# Editing a minibinder against a BolA-like protein

The starting design is a 78-residue minibinder that lays its first strand alongside a strand of the target, a BolA-like protein, and rests a helix against the neighboring helices.

Target sequence: MSLKAKLEEALTKALKPTFLELIDQSGGCGPSFVIKIVSKQFTNVKLLERHRMVNSAIAEHMPLIHSVSMKCKTPEEFHTETQNM

Starting design: DEEEEDDDDRLTLHNYGNKLIVKFYGGGDQFAFTVDLDTLTLRAQGSSPEKREEYKEVVREMLEEFRRQRRRRRRRRR

In silico complex, binder last:
């Protein structure tokens, strides 16, 4: 199973996202990912704790990752964003 | 009516082997932590000293967990 697939599985099991986008930006520097995750579990949760939750979910894979970027939104925040399209 | 540009908060992490660089962007704030994995030292730079102090604890937890996972991989003997 690829590192990308392992990250997706870990995030899905831990946070049960309604939307998960994991973009592989890996180049010559090693595994690199951009994560956009939307979960009800972030509702009424401060951003600091949202970041903690995501990092905890993928912690076991972090030694293999060169870089990761994450955005953590509630379904309501995500819905408002998409309606501006 | 449009959402403000760059008002999405994000956290980035870069792994340089013995160092991690953790950056936070959001709401006009930009700050970063340089984490030395050998000495467990943490240096902070950037805006918003109060937010940096709150995030310092989270980054320290990330550091400890990162080291635990790296140690676990060594014990698996490949």
């Amino acid at each position: 199973m690829s590192l990308k697939a392992k990250l997706e599985e870990a995030l899905t099991k831990a946070l049960k996202p309604t939307f998960l986008e994991l973009i592989d930006q890996s180049g010559g520097c090693g595994p690199s990912f951009v994560i956009k995750i939307v979960s009800k579990q972030f509702t009424n949760v401060k951003l600091l704790e949202r970041h903690r939750m995501v990092n905890s979910a993928i912690a076991e894979h972090m030694p293999l990752i060169h870089s990761v970027s994450m955005k953590c939104k509630t379904p309501e925040e995500f819905h408002t964003e998409t309606q501006n399209m | 009516d449009e959402e403000e540009e760059d008002d999405d908060d994000r956290l980035t992490l870069h792994n340089y082997g013995n160092k991690l660089i953790v950056k936070f962007y959001g709401g006009g704030d930009q700050f970063a932590f340089t984490v030395d994995l050998d000495t467990l030292t943490l240096r902070a730079q950037g805006s918003s000293p109060e937010k940096r102090e709150e995030y310092k604890e989270v980054v320290r937890e990330m550091l400890e967990e990162f080291r635990r996972q790296r140690r676990r991989r060594r014990r698996r003997r490949r």

Binder residues L11, L13 and N15 make backbone hydrogen bonds with target M70, V68 and H66. The binder's helix runs from target L48 and R52 across to P63 and L64, while an acidic loop lies near target K71 and K73.

All structures and outcomes here come from computation, not measurement. Each candidate is made from, and compared with, the reference: the best design so far.

## E54K, E61Q and F66W

In the binder's helix, E54 grazes target L48, E61 forms a salt bridge with target R52, and F66 rests on target M62 and P63. Do E54K, E61Q and F66W improve predicted binding?

No, the candidate is predicted to bind worse. Binder K54 sits near the like-charged target K46, Q61 trades the salt bridge for a hydrogen bond and packing, and W66 loses target P63. Any of these could contribute.

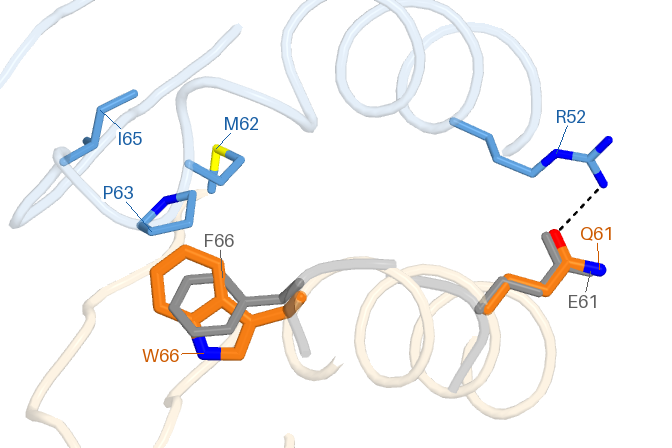
F66W and E61Q near target R52, M62, P63 and I65, with old side chains gray, new ones orange and target residues blue. These views use one predicted model apiece and draw its polar contacts as dashes; only those that persist from model to model count as bonds in the text.

## L11E and E54I

Binder L11, on the first strand, packs against target H51 and M70, while binder E54 skims target L48. Can L11E and E54I go in without costing predicted binding?

No, binding is expected to drop sharply. Binder E11 keeps its contacts and adds a hydrogen bond to target N55, and I54 settles against target L48. The likely cost is partly burying a charge where leucine sat, though the pair does not isolate it.

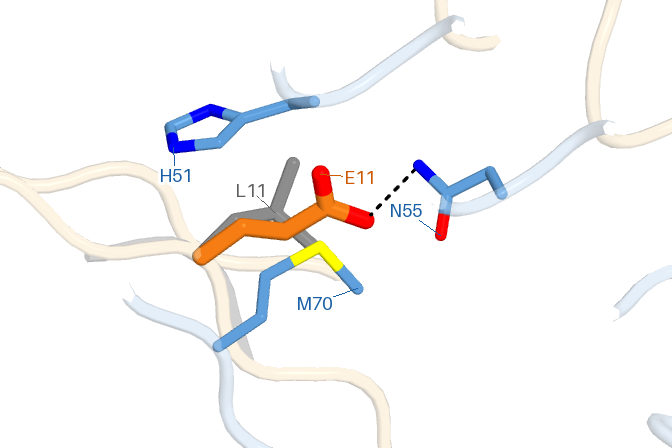
L11E beside target H51, N55 and M70.

## L13A, E54D and E61M

Binder L13 touches target M62, while binder E54 brushes target L48 and E61 pairs with target R52. Do L13A, E54D and E61M reduce predicted binding?

No, it holds. Binder A13 loses target M62 but keeps its backbone bond, D54 contacts target L48, and M61 lies on target R52, N55 and S56. Binder E57 takes over the salt bridge, so gains may offset losses. The reference stays.

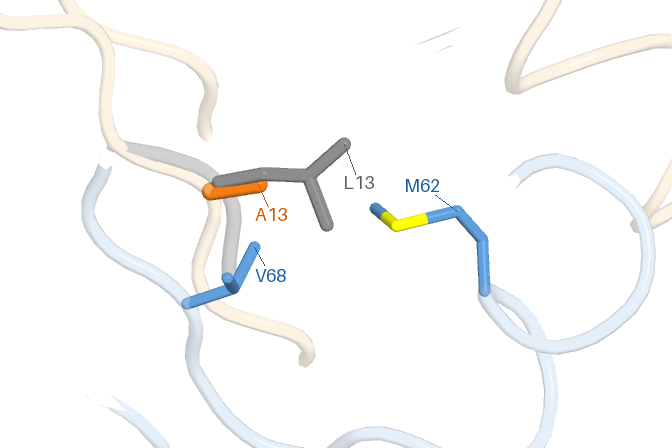
L13A with target M62 and V68.

## L13I, F24V and Q69L

Binder L13 meets target M62, F24 on the second strand just reaches target H51, and Q69 in the helix covers target A59, E60 and P63. Does a candidate with L13I, F24V and Q69L gain or lose affinity?

Neither: predicted affinity is conserved, and the edits are set aside. Binder I13 adds packing on target V68, V24 has no lasting contact, and L69 lets go of target A59. These effects may cancel.

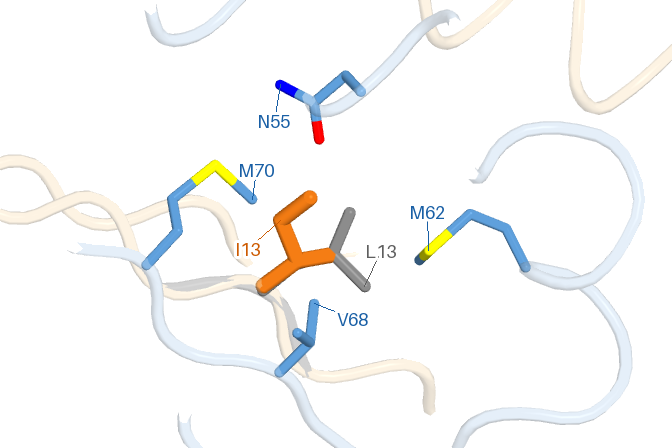
L13I among target N55, M62, V68 and M70.

## D1S and R73T

Binder D1 has no stable target contact. Binder R73, late in the helix, hydrogen-bonds to the backbone of target E60 and lies over P63 and L64. What impact do D1S and R73T have on binding?

A negligible one, by prediction, so the reference stands. Binder S1 stays free, and T73 only grazes target P63 and L64. The arginine's hydrogen bond appears dispensable.

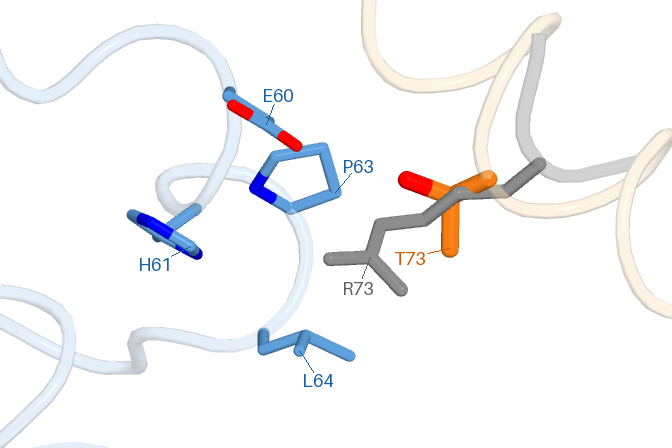
R73T near target E60, H61, P63 and L64.

## L11I and R73D

Binder L11 sits on target H51 and M70, and binder R73 reaches target E60, P63 and L64. Do L11I and R73D raise, lower or preserve binding?

They lower it in the model. Binder I11 retains the leucine's contacts, but D73 leaves the target. A short acid probably suits this nonpolar patch beside target E60 poorly, although isoleucine's branching could also matter.

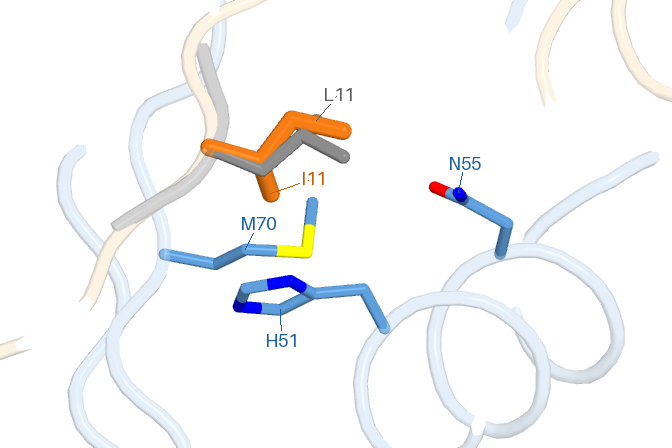
L11I against target H51, N55 and M70.

## D8E

Binder D8, in the acidic loop, forms salt bridges with target K71 and K73 but is also close to target E81. Does D8E make the binder hold the target better?

No, predicted binding stays about the same, and D8 remains. Binder E8 makes no persistent contact, suggesting that these salt bridges bring little net benefit, perhaps because the nearby acid offsets them.

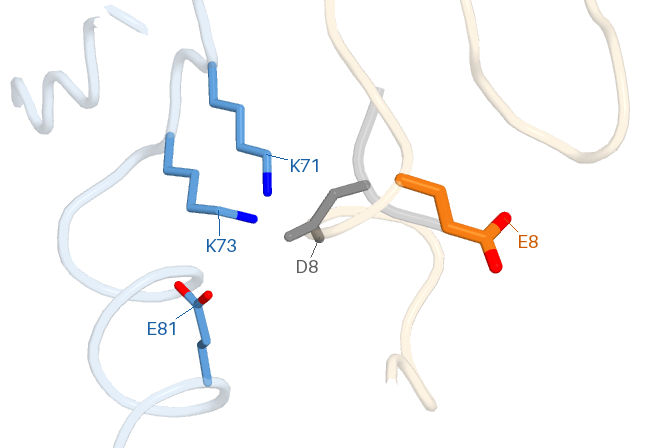
D8E with target K71, K73 and E81.

## Y16V, Y55V and R70G

Binder Y16, just past the first strand, touches target H66. In the binder's helix, Y55 meets target L48 and R70 meets target P63. Are Y16V, Y55V and R70G safe for binding?

No, the prediction is a large loss. Binder V16 and G70 lose contact, while V55 still reaches target L48. New hydrogen bonds from binder T12 and N15 do not make up for it. All three side chains shrink, and glycine may loosen the helix, but their effects cannot be separated.

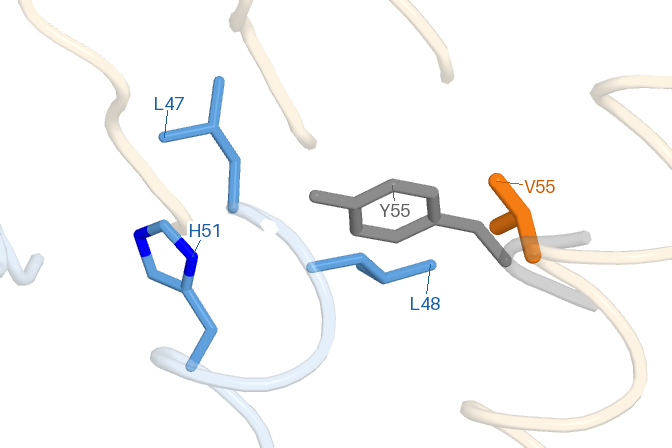
Y55V near target L47, L48 and H51.

## F66P

The ring of binder F66 lies against target M62 and P63. Does F66P weaken binding?

Yes, predicted binding falls steeply. Binder P66 has no stable contact, and nearby Q69 loses target A59 and E60. Proline removes the ring and lacks the backbone NH that a helix needs, so it probably harms both packing and shape.

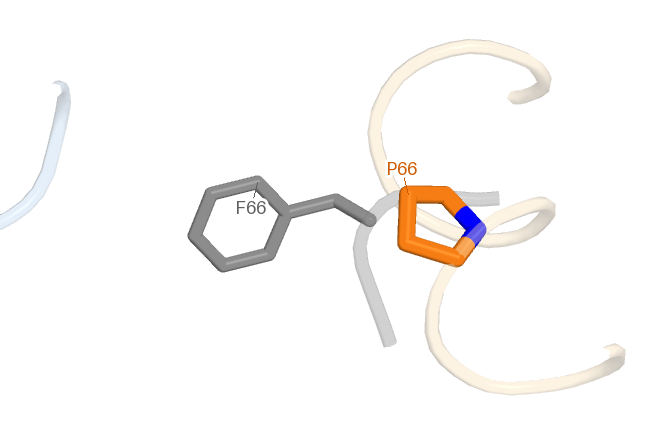
F66P, with the old binder laid onto the new pose and no target residue near enough to draw.

## R10E and L13E

On the binder's first strand, R10 lies against the like-charged target K71, and L13 against target M62. Is affinity gained or lost with R10E and L13E?

It is predicted to be lost, by a wide margin. The candidate cannot be placed reliably on the target, so its contacts are unknown. Glutamate at binder position 10 ought to complement the lysine, making a charge at the nonpolar position 13 the likelier culprit.

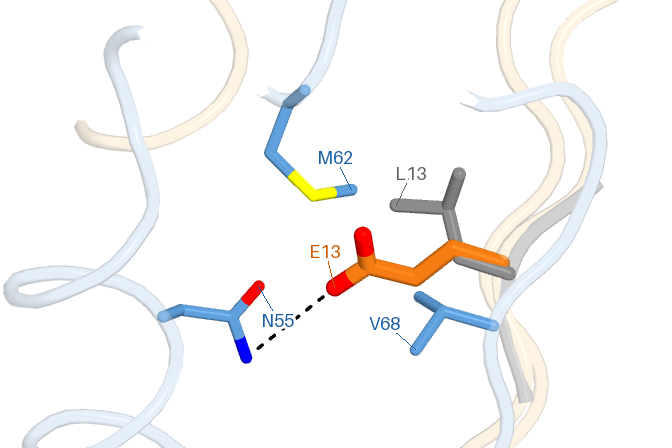
L13E with target N55, M62 and V68.

## F24W and R70E

Binder F24 lightly touches target H51, and binder R70 rests on target P63. How do F24W and R70E affect binding?

Negatively, according to the prediction. Binder W24 packs more fully on target H51 and E70 keeps target P63, while binder R73 loses its hydrogen bond to target E60. These contacts do not clearly explain the drop.

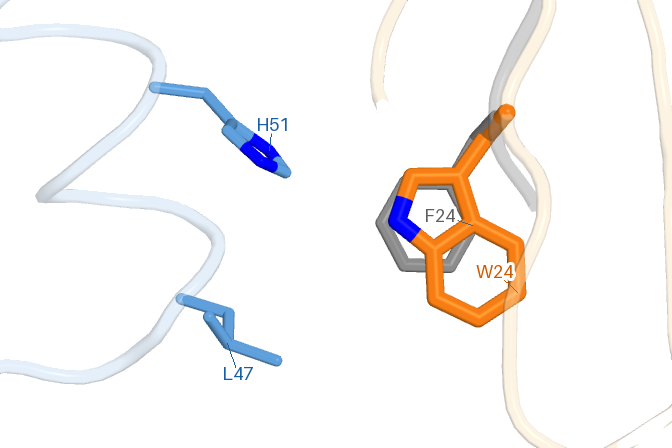
F24W beside target L47 and H51.

## Q69L and R73L

Binder Q69 and R73, a helical turn apart, together cover target A59, E60, P63 and L64. Do Q69L and R73L strengthen, weaken or maintain binding?

They weaken computed binding. Binder L69 keeps only target E60, and L73 only target P63. The reduced coverage may be responsible, though neither edit is isolated.

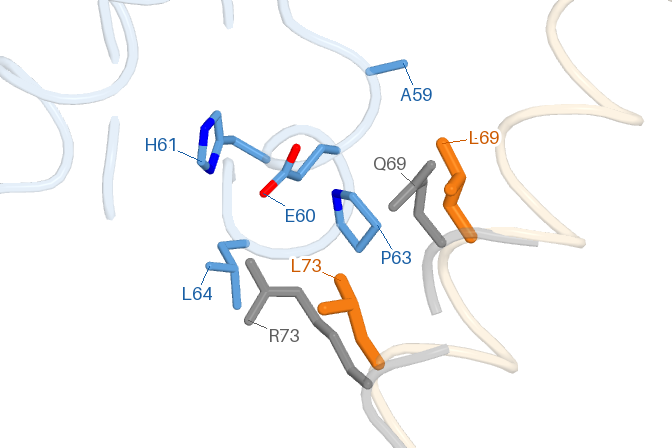
Q69L and R73L facing target A59, E60, H61, P63 and L64.

## E54I

Binder E54 makes only glancing contact with target L48. Does E54I alone improve binding?

No, predicted binding is essentially unchanged, and the edit is not kept. Binder I54 makes the same glancing contact. This points to L11E as the main cause of the large loss when the two were combined.

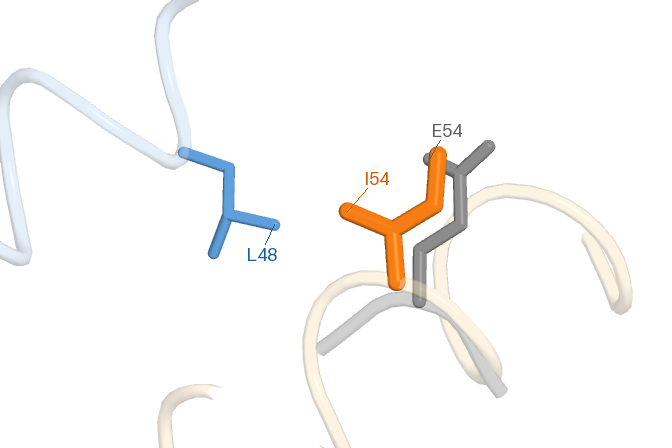
E54I next to target L48.

## L13I and R73L

Binder L13 contacts target M62, and binder R73 spans target E60, P63 and L64. Can L13I and R73L be made without sacrificing binding?

Yes, binding is predicted to improve, and this candidate becomes the reference. Binder I13 packs on both target M62 and V68, and its branched shape suits a strand. Binder L73 gives up the hydrogen bond but covers target P63 and L64. Both plausibly fit their nonpolar surroundings, although neither can be credited alone.

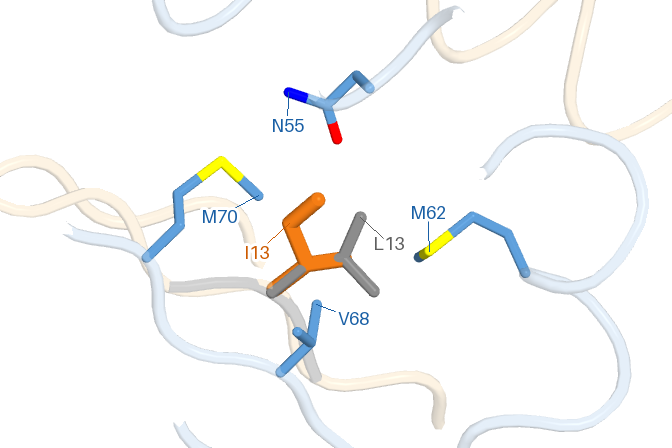
L13I surrounded by target N55, M62, V68 and M70.

## G26K

Binder G26, on the second strand, has no lasting contact with the target. Does G26K reduce binding?

No, it increases predicted binding, so K26 joins the reference. The lysine makes no stable contact either, but the binder's acidic loop shifts: D7 gains a backbone hydrogen bond to target K71 and takes over from D8 at target K73. The benefit seems indirect, perhaps from a firmer strand once glycine is replaced.

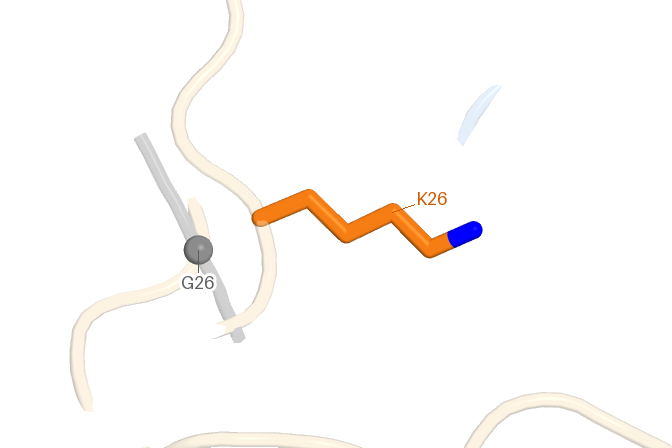
G26K, with no target residue close enough to be shown.

## L11M, T12V and V58L

Binder L11 meets target H51 and M70, T12 meets target S69, and V58 in the helix meets target L48 and R52. Does affinity rise or fall with L11M, T12V and V58L?

Predicted affinity rises, and all three enter the reference. Binder M11 additionally reaches target N55, while V12 and L58 keep their predecessors' partners. Binder N15 gains a hydrogen bond to the backbone of target P63, and K26 now touches target L47. Fuller nonpolar packing is a plausible reason, but the credit belongs to the set.

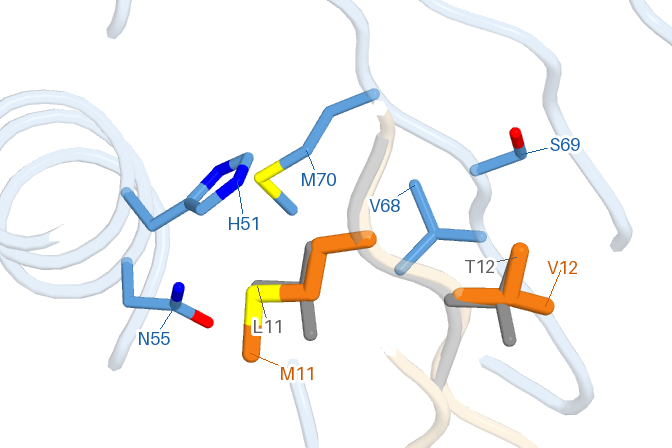
L11M and T12V with target H51, N55, V68, S69 and M70.

## Q69L

In the current reference, binder Q69 still covers target A59, E60 and P63. What does Q69L do to binding on its own?

Its predicted effect is negative. Binder L69 loses target A59, binder R70 and L73 lose some packing, and N15 loses its bond to target P63. Glutamine seems to seat this region better, and other edits may have masked that in the earlier neutral combination.

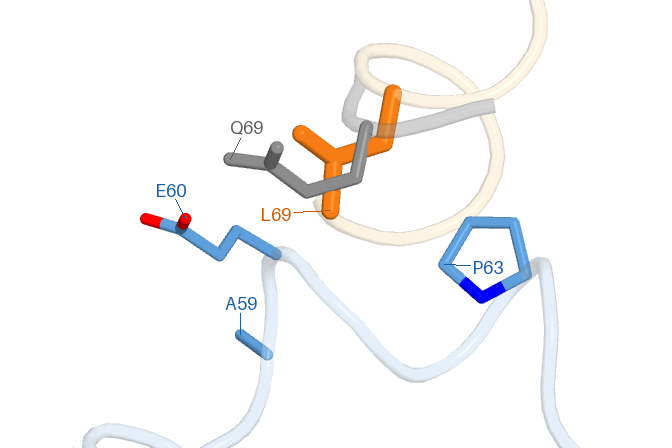
Q69L opposite target A59, E60 and P63.

## Q69R

Binder Q69 lies across target A59, P63 and the acidic E60. Does Q69R raise, lower or preserve binding?

It lowers predicted binding. Binder R69 touches the same residues and forms no salt bridge with target E60. The contacts leave the loss unexplained.

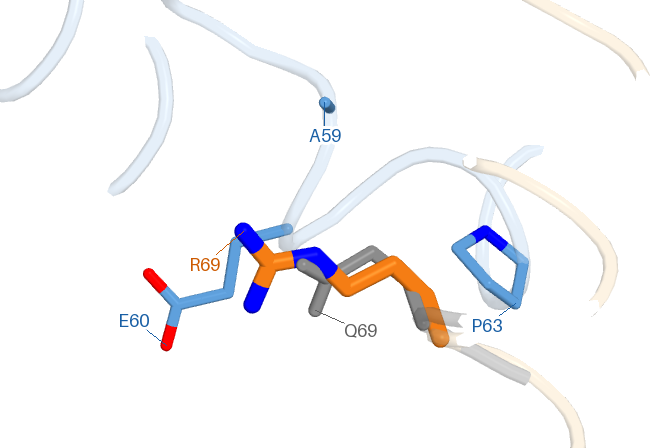
Q69R alongside target A59, E60 and P63.

## E65K

Binder E65, in the helix, leans on target A59. Does E65K give better binding?

No, predicted binding is about level, and the reference is unchanged. Binder K65 keeps target A59 and hydrogen-bonds to target S56, while binder E5 loses a salt bridge with target R50. Position 65 appears to accept either charge.

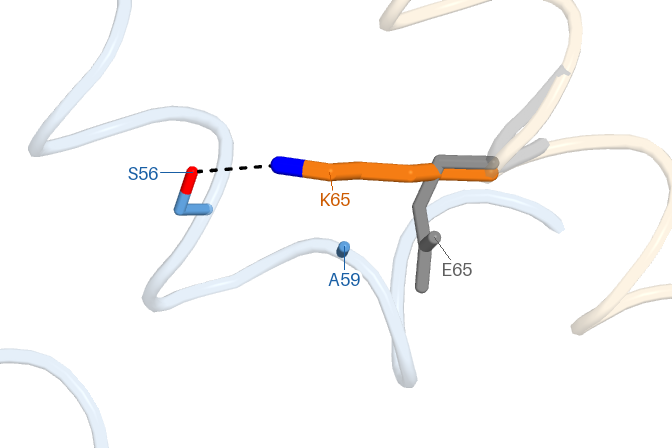
E65K near target S56 and A59.

## The design with L11M, T12V, L13I, G26K, V58L and R73L

This is the best design overall. Its interface is modelled with confidence, and it is predicted to bind far better than the start.

Final design: DEEEEDDDDRMVIHNYGNKLIVKFYKGGDQFAFTVDLDTLTLRAQGSSPEKREEYKELVREMLEEFRRQRRRLRRRRR

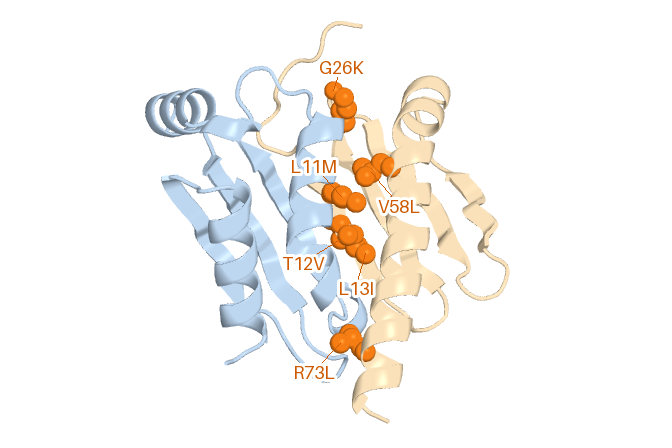
The whole final complex, with the target pale blue, the binder pale orange and side chains that differ from the start as orange spheres.

## What does this target want from a binder?

The predictions favor a strand whose backbone pairs with target H66, V68 and M70 through binder positions 15, 13 and 11. Positions 11 and 13 call for nonpolar side chains, with methionine reaching target H51, N55 and M70, and isoleucine meeting target M62 and V68. Valine fits between them, and lysine is preferred to glycine at binder position 26.

Along the binder's helix, the predictions favor leucine at 58 against target L48 and R52, phenylalanine at 66 against target M62 and P63, and leucine at 73 against target P63 and L64. Both leucines were gained in combination with other edits. Glutamine at 69 does better than leucine or arginine. Binder positions 8, 54 and 65 tolerate the single edits tried.

The predictions argue against acids at binder positions 11, 13 and probably 73, proline at 66, and shrinking Y16, Y55 and R70 together. Overall, they favor close nonpolar packing around a paired strand, while an added side-chain hydrogen bond is no guarantee of improvement.